# Side-chain swaps in a minibinder against a bacterial antitoxin

The target is a bacterial antitoxin, or possibly one domain of it. Its binding site is mostly helical, with an acidic patch around Glu12 and Asp13, a largely nonpolar middle around Met52 and Ile55, and Arg88 and Thr92 leading to a loop that carries Tyr95 and Phe96.

Target sequence: MLYMYDRELLLEDFKNIIWALDQIFKRFQAIQSSDDFLKDDIGLEKLDSICMQLINIGEVLKQVDKLTDSKLLVNYPEIDWKKAKGMRDIITHHYFDIDAETIYVVCSEHVPEMKKVIARILIDQGA

The 88-residue minibinder faces this site with four strands.

Starting binder: SSVELEVIEVLPEVDDEDVRRRVRELAERVIREALSDEASQVVLVVRTIMRGSRGRLYEVAILVRVVRNERGDIRILVIILAEKIPVN

Predicted starting complex, target first:
Amino acid sequence: MLYMYDRELLLEDFKNIIWALDQIFKRFQAIQSSDDFLKDDIGLEKLDSICMQLINIGEVLKQVDKLTDSKLLVNYPEIDWKKAKGMRDIITHHYFDIDAETIYVVCSEHVPEMKKVIARILIDQGA
Amino acid sequence: SSVELEVIEVLPEVDDEDVRRRVRELAERVIREALSDEASQVVLVVRTIMRGSRGRLYEVAILVRVVRNERGDIRILVIILAEKIPVN
């Protein structure tokens, strides 16, 4: 039996990931340090929203692997996809004591890189 | 068209049945609110503190994402989180 991607579902998943990354970027724009997440209710609301988007990205990446028999993302090793997929478990099990510095580093250093790589995947897949 | 629902509950050491019931009732309200919005993607996060029947405090978070595609398929992710607030 030949394995065939459901190309429409795969492209939808990648577009959903890009949307989630953009929501993170929008909320991160005014954050200058991890303390900004914790200093007031506005910062905490941004942290909550960013955490939900990181969870969502991890879930969609798991579906991408399911749709592609784990053979697509491995071609883009610039991103640690295993860690990205694992963010759901880390965040949900530590939600009420989440390390704001870790989230800050993810947003400042890893989200922009993932967006570039996902955009390249979309081009490579004919979007 | 299809509707898919995934529910993830992380409720460590929440041993108060009234709190567990109220958490699930809150989640149902948040899901209904998210579904009433017809946008292609809806994300709602609700955070609150609940007092149990024995006076213990619990932090609660309900996270809901609804995604609607052009075919009319709906995918719902619900994450229900609660834990005791430590006593000092």

All structures and binding effects here are computed, not measured. Each mutant is built from and compared with the reference, the best design so far. Swaps are always in the binder, and target residues are marked as such.

## Mutant 1

Q: Ile8 rests on target Arg88, and Arg47 forms a salt bridge with target Asp48 and touches Tyr95. What does Ile8→Gln + Arg47→Trp do?

A: It is far inferior by the score, with no reliable binding pose. Tryptophan cannot keep the salt bridge, a plausible cause, though the two swaps are not separated.

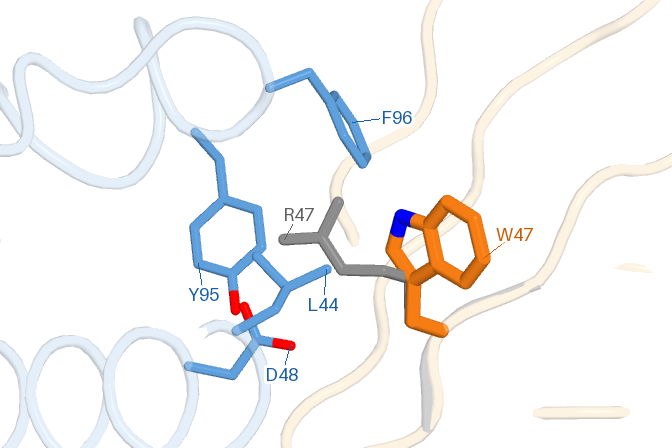
Arg47→Trp overlaid on the reference pose near target Asp48 and Tyr95, with the old side chain gray, the new one orange and target residues blue. Dashes in these pictures mark polar contacts in a single prediction; some don't hold up in repeat predictions, and the text doesn't count them.

## Mutant 2

Q: Binder Glu59 lies against target Phe96, while Arg71 pairs with target Glu8 and Glu12. How does Glu59→Leu + Arg71→Lys fare?

A: Predicted affinity is essentially unchanged, and the reference stays. Leucine keeps the Phe96 contact, but lysine only grazes target Glu8, and Arg75 loses its salt bridge to target Asp13. Gains and losses may cancel.

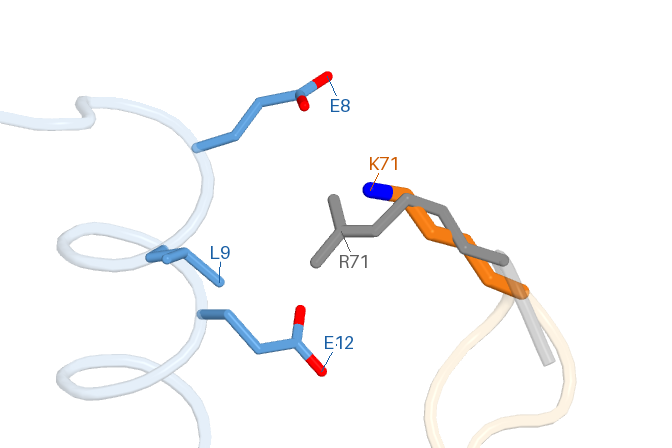
Arg71→Lys beside target Glu8, Leu9 and Glu12.

## Mutant 3

Q: Ala61 touches target Tyr95 and Phe96, and Leu63 touches target Met52 and Tyr95. What about Ala61→Asp + Leu63→Ala?

A: The pair is predicted to diminish binding sharply, leaving no credible pose. Burying a charge against aromatic rings and shrinking a hydrophobic neighbour could both be costly.

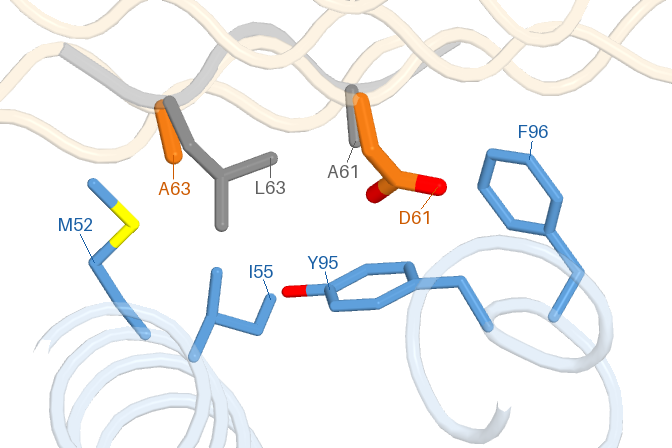
Leu63→Ala and Ala61→Asp overlaid on the reference pose near target Met52, Tyr95 and Phe96.

## Mutant 4

Q: Leu63 sits against target Met52 and Tyr95, and Asn69 against target Glu12. What comes of Leu63→Met + Asn69→Leu?

A: This mutant outperforms in silico and becomes the reference. Both new residues keep the old partners. Elsewhere, Glu6 gains a salt bridge to target Arg88, and Glu70 a backbone hydrogen bond to target Glu12, despite their like charges. Flexible methionine may let the sheet settle better, but either swap could be responsible.

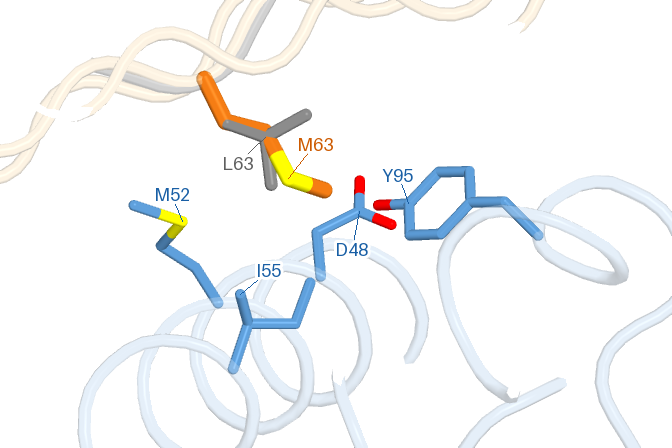
Leu63→Met among target Asp48, Met52, Ile55 and Tyr95.

## Mutant 5

Q: Gln41 hydrogen-bonds to target Asn16 and leans on Trp19, while Leu69 touches target Glu12. How does Gln41→His + Leu69→Phe compare?

A: Predicted affinity decreases steeply, and the pose becomes uncertain. Histidine may not reproduce glutamine's hydrogen bond, or phenylalanine may sit poorly by the acidic patch.

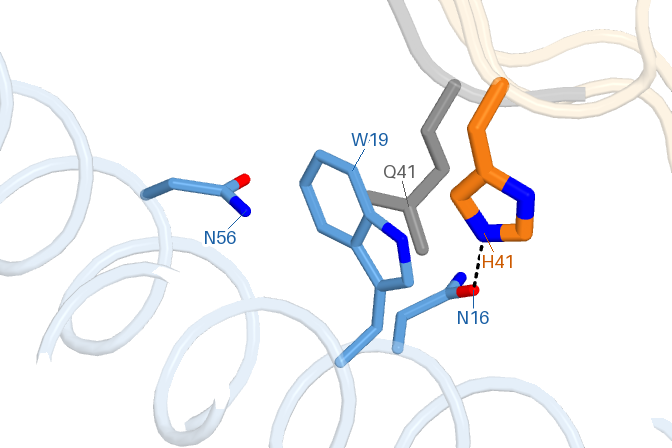
Gln41→His near target Asn16, Trp19 and Asn56.

## Mutant 6

Q: Arg68 only brushes target Glu12, and Leu81 nestles against target Thr92, Tyr95 and Phe96. What follows from Arg68→His + Leu81→Tyr?

A: The mutant is predicted to bind much worse, with no dependable pose. Leu81 has more contact to lose, so a poorly fitting tyrosine is the likelier, though unproven, cause.

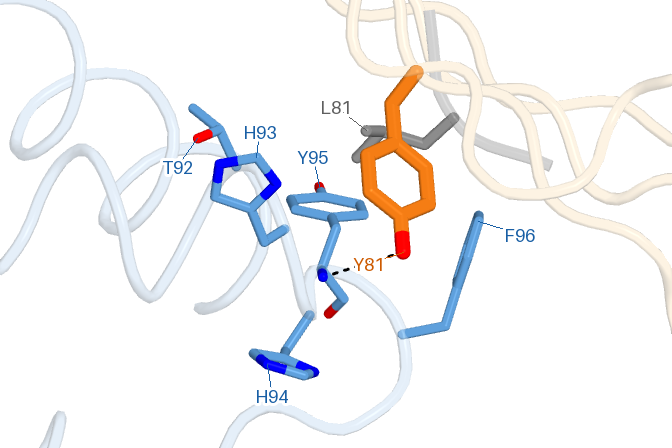
Leu81→Tyr beside target Thr92, Tyr95 and Phe96.

## Mutant 7

Q: Arg47 pairs with target Asp48, and binder Glu59 touches target Phe96. What is the effect of Arg47→Tyr + Glu59→Asp?

A: It underperforms badly in silico and finds no convincing pose. Both mutants with an aromatic at 47 lose their pose, suggesting that the salt bridge matters, although the shorter aspartate could contribute.

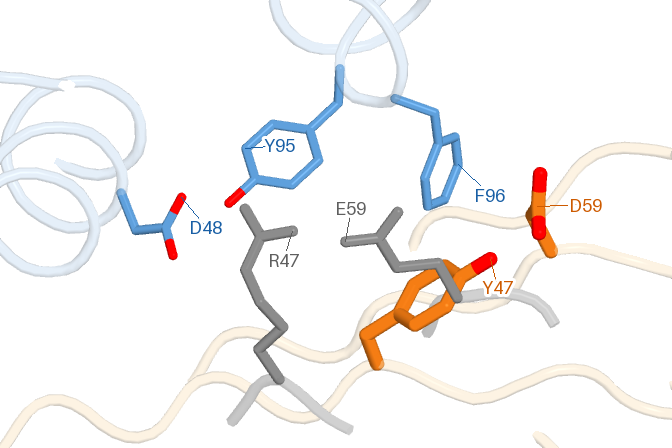
Arg47→Tyr and Glu59→Asp near target Asp48, Tyr95 and Phe96.

## Mutant 8

Q: Arg71 now pairs with target Asp6 and Glu8 and touches Leu9. Leu81 meets target Thr92, Tyr95 and Phe96. What happens with Arg71→Tyr + Leu81→Gln?

A: By the score it is far inferior, and no trustworthy pose emerges. One swap removes a positive charge from an acidic patch, and the other puts a polar amide into hydrophobic packing. Either might be enough.

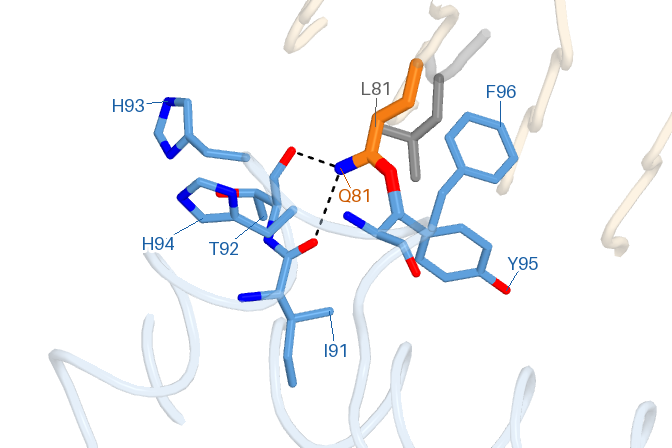
Leu81→Gln beside target Thr92, Tyr95 and Phe96.

## Mutant 9

Q: Ala61 contacts target Tyr95 and Phe96, and Met63 contacts target Met52 and Tyr95. How does Ala61→Met + Met63→Ile do?

A: Predicted affinity decreases greatly, with no well-defined pose. Both swaps are hydrophobic, so shape is the likely issue: position 61 may have little room, and isoleucine branches closer to the backbone than leucine or methionine.

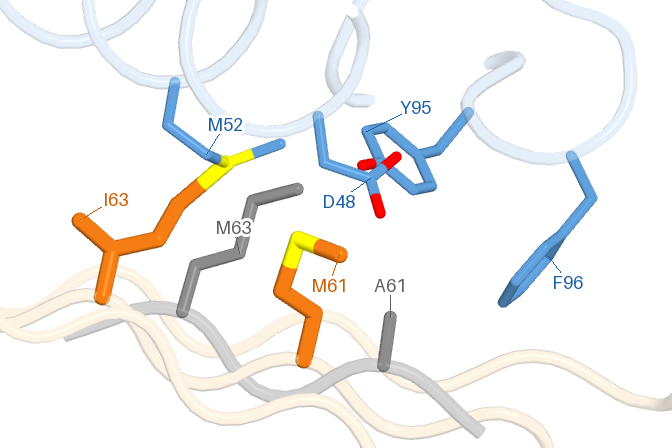
Met63→Ile and Ala61→Met near target Met52, Tyr95 and Phe96.

## Mutant 10

Q: Leu69 touches target Glu12, while Arg71 pairs with target Asp6 and Glu8 and touches Leu9. Where does Leu69→Tyr + Arg71→Lys land?

A: It is predicted to boost binding greatly and becomes the reference. Tyr69 spreads across target Leu9, Glu12 and Asp13 and hydrogen-bonds to Asp13. Lys71 keeps the Asp6 salt bridge, and Arg75 trades target Asp13 for a hydrogen bond to target Gln63. Tyrosine's hydroxyl, which phenylalanine lacks, may suit this patch, though neither swap is tested alone.

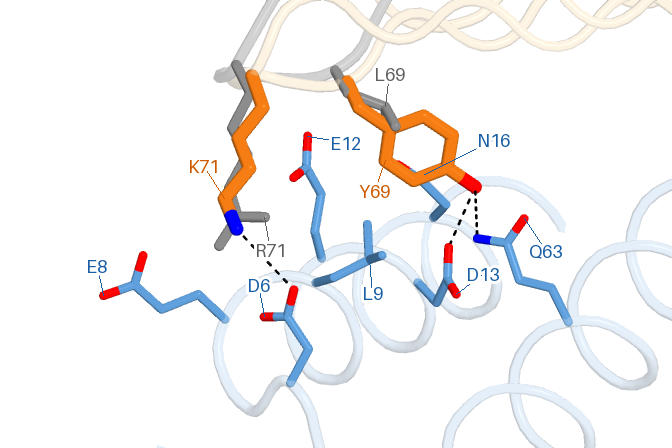
Leu69→Tyr and Arg71→Lys against target Asp6, Leu9, Glu12 and Asp13.

## Mutant 11

Q: Val10 skims target Thr92 and His93, and Val43 rests on target Met52. What does Val10→Gln + Val43→Tyr bring?

A: This mutant is predicted to bind worse. Yet Gln10 settles against target Thr92, while Tyr43 contacts target Trp19, Met52 and Gln53 and hydrogen-bonds to Arg27 and Ser49. These richer contacts do not explain the result.

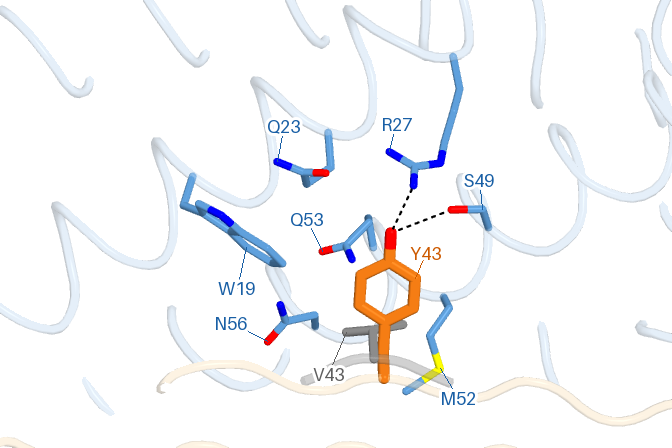
Val43→Tyr among target Trp19, Arg27, Ser49, Met52 and Gln53.

## Mutant 12

Q: Ile8 lies on target Arg88. Glu70 makes a backbone hydrogen bond to target Glu12, with their negative charges close together. What about Ile8→Gln + Glu70→Leu?

A: Predicted affinity increases, making this the reference. Gln8 hydrogen-bonds to target Arg88 and Thr92, Leu70 keeps the backbone bond without the charge repulsion, and Leu77 gains contact with target Arg88. Both swaps plausibly help. Gln8's presence here also points to Trp47 as the trouble in mutant 1.

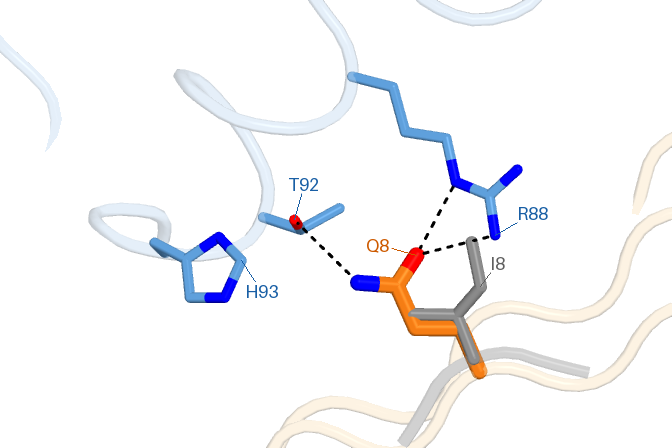
Ile8→Gln beside target Arg88, Thr92 and His93.

## Mutant 13

Q: Binder Glu59 touches target Phe96, and Leu77 lies against target Glu59 and Arg88. How does Glu59→Arg + Leu77→Glu turn out?

A: It underperforms by a wide margin in silico. Arg59 still touches target Phe96, but Glu77 merely grazes target Met52. The hydrogen bonds from Gln8 to target Thr92 and from Gln41 to target Asn16 disappear. Target Glu59 may repel the new carboxylate.

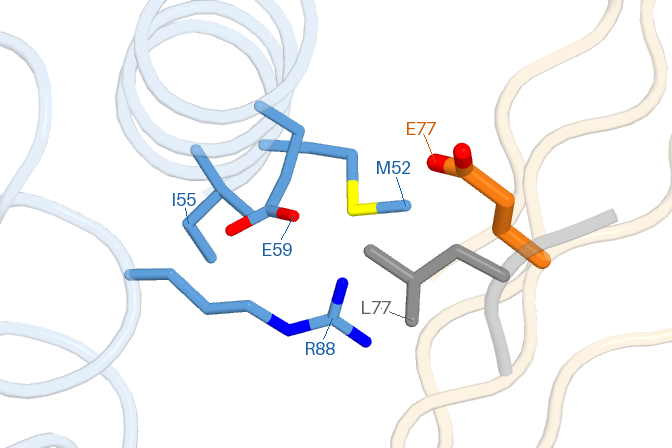
Leu77→Glu near target Met52, Ile55, Glu59 and Arg88.

## Mutant 14

Q: Glu6 pairs with target Arg88 but sits near the like-charged target Glu59. Val43 covers target Met52 and Gln53. What results from Glu6→Val + Val43→Ser?

A: The swaps are predicted to diminish binding heavily. Val6 hardly reaches either partner, and Ser43 hydrogen-bonds to target Gln53 but leaves Met52. Val45 loses target Asp48, and Arg65 loses target Met52 and its hydrogen bond to Asn56. The lost salt bridge and packing probably outweigh any relief from repulsion.

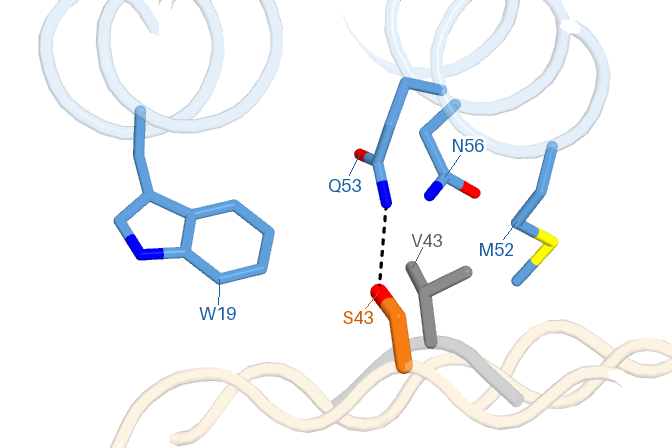
Val43→Ser near target Trp19, Met52, Gln53 and Asn56.

## Mutant 15

Q: Val60 has only a glancing contact with target Phe96, as does Arg68 with target Glu12. What does Val60→Met + Arg68→Trp change?

A: The mutant is far inferior by the score and lacks a reliable pose. Such faint contacts do not account for this; the bulkier residues might disturb the binder's own structure.

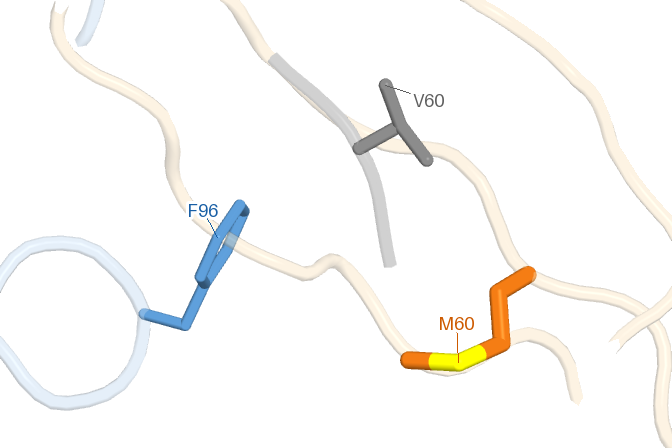
Val60→Met overlaid on the reference pose near target Phe96.

## Mutant 16

Q: Leu77 contacts target Glu59 and Arg88, and Glu83 contacts target Phe96. How does Leu77→Glu + Glu83→Ile perform?

A: It is predicted to bind far worse. Ile83 stays on target Phe96, but Glu77 makes no lasting contact. Gln8 again loses its bond to target Thr92, and Met63 leaves target Ile55. The resemblance to mutant 13 implicates Glu77.

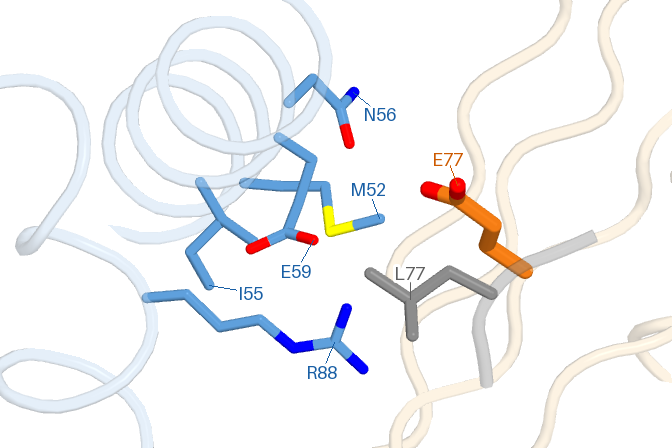
Leu77→Glu near target Ile55, Glu59 and Arg88.

## What this target wants

The best design is mutant 12, carrying Ile8→Gln + Leu63→Met + Asn69→Tyr + Glu70→Leu + Arg71→Lys. It is predicted to bind far better than the start, with a confidently modelled interface.

Final binder: SSVELEVQEVLPEVDDEDVRRRVRELAERVIREALSDEASQVVLVVRTIMRGSRGRLYEVAIMVRVVRYLKGDIRILVIILAEKIPVN

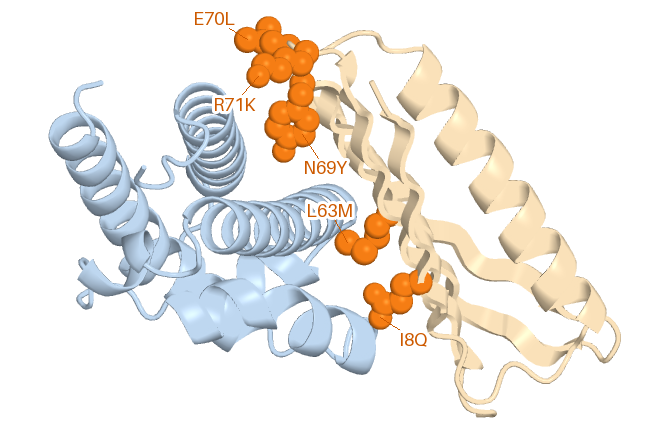
The final complex, with the target pale blue, the binder pale orange and side chains that differ from the start as orange spheres.

Because the swaps come in pairs, preferences at single positions are inferences. In the middle of the site, the predictions favor well-fitted nonpolar side chains: Val43 and Met63 on target Met52, and small Ala61 and medium-sized Leu81 against target Tyr95 and Phe96.

Around that core, they favor matched polar groups: Arg47 for target Asp48, Gln41 for target Asn16, and Glu6 and Gln8 for target Arg88. At the acidic patch, they favor Tyr69 bonding to target Asp13, an uncharged residue at 70 and a positive one at 71.

They disfavor aromatics at 47, glutamate at 77, bulk or charge at 61, and larger or polar replacements for Leu81. Extra contacts alone, like those of Tyr43, do not ensure better predicted binding.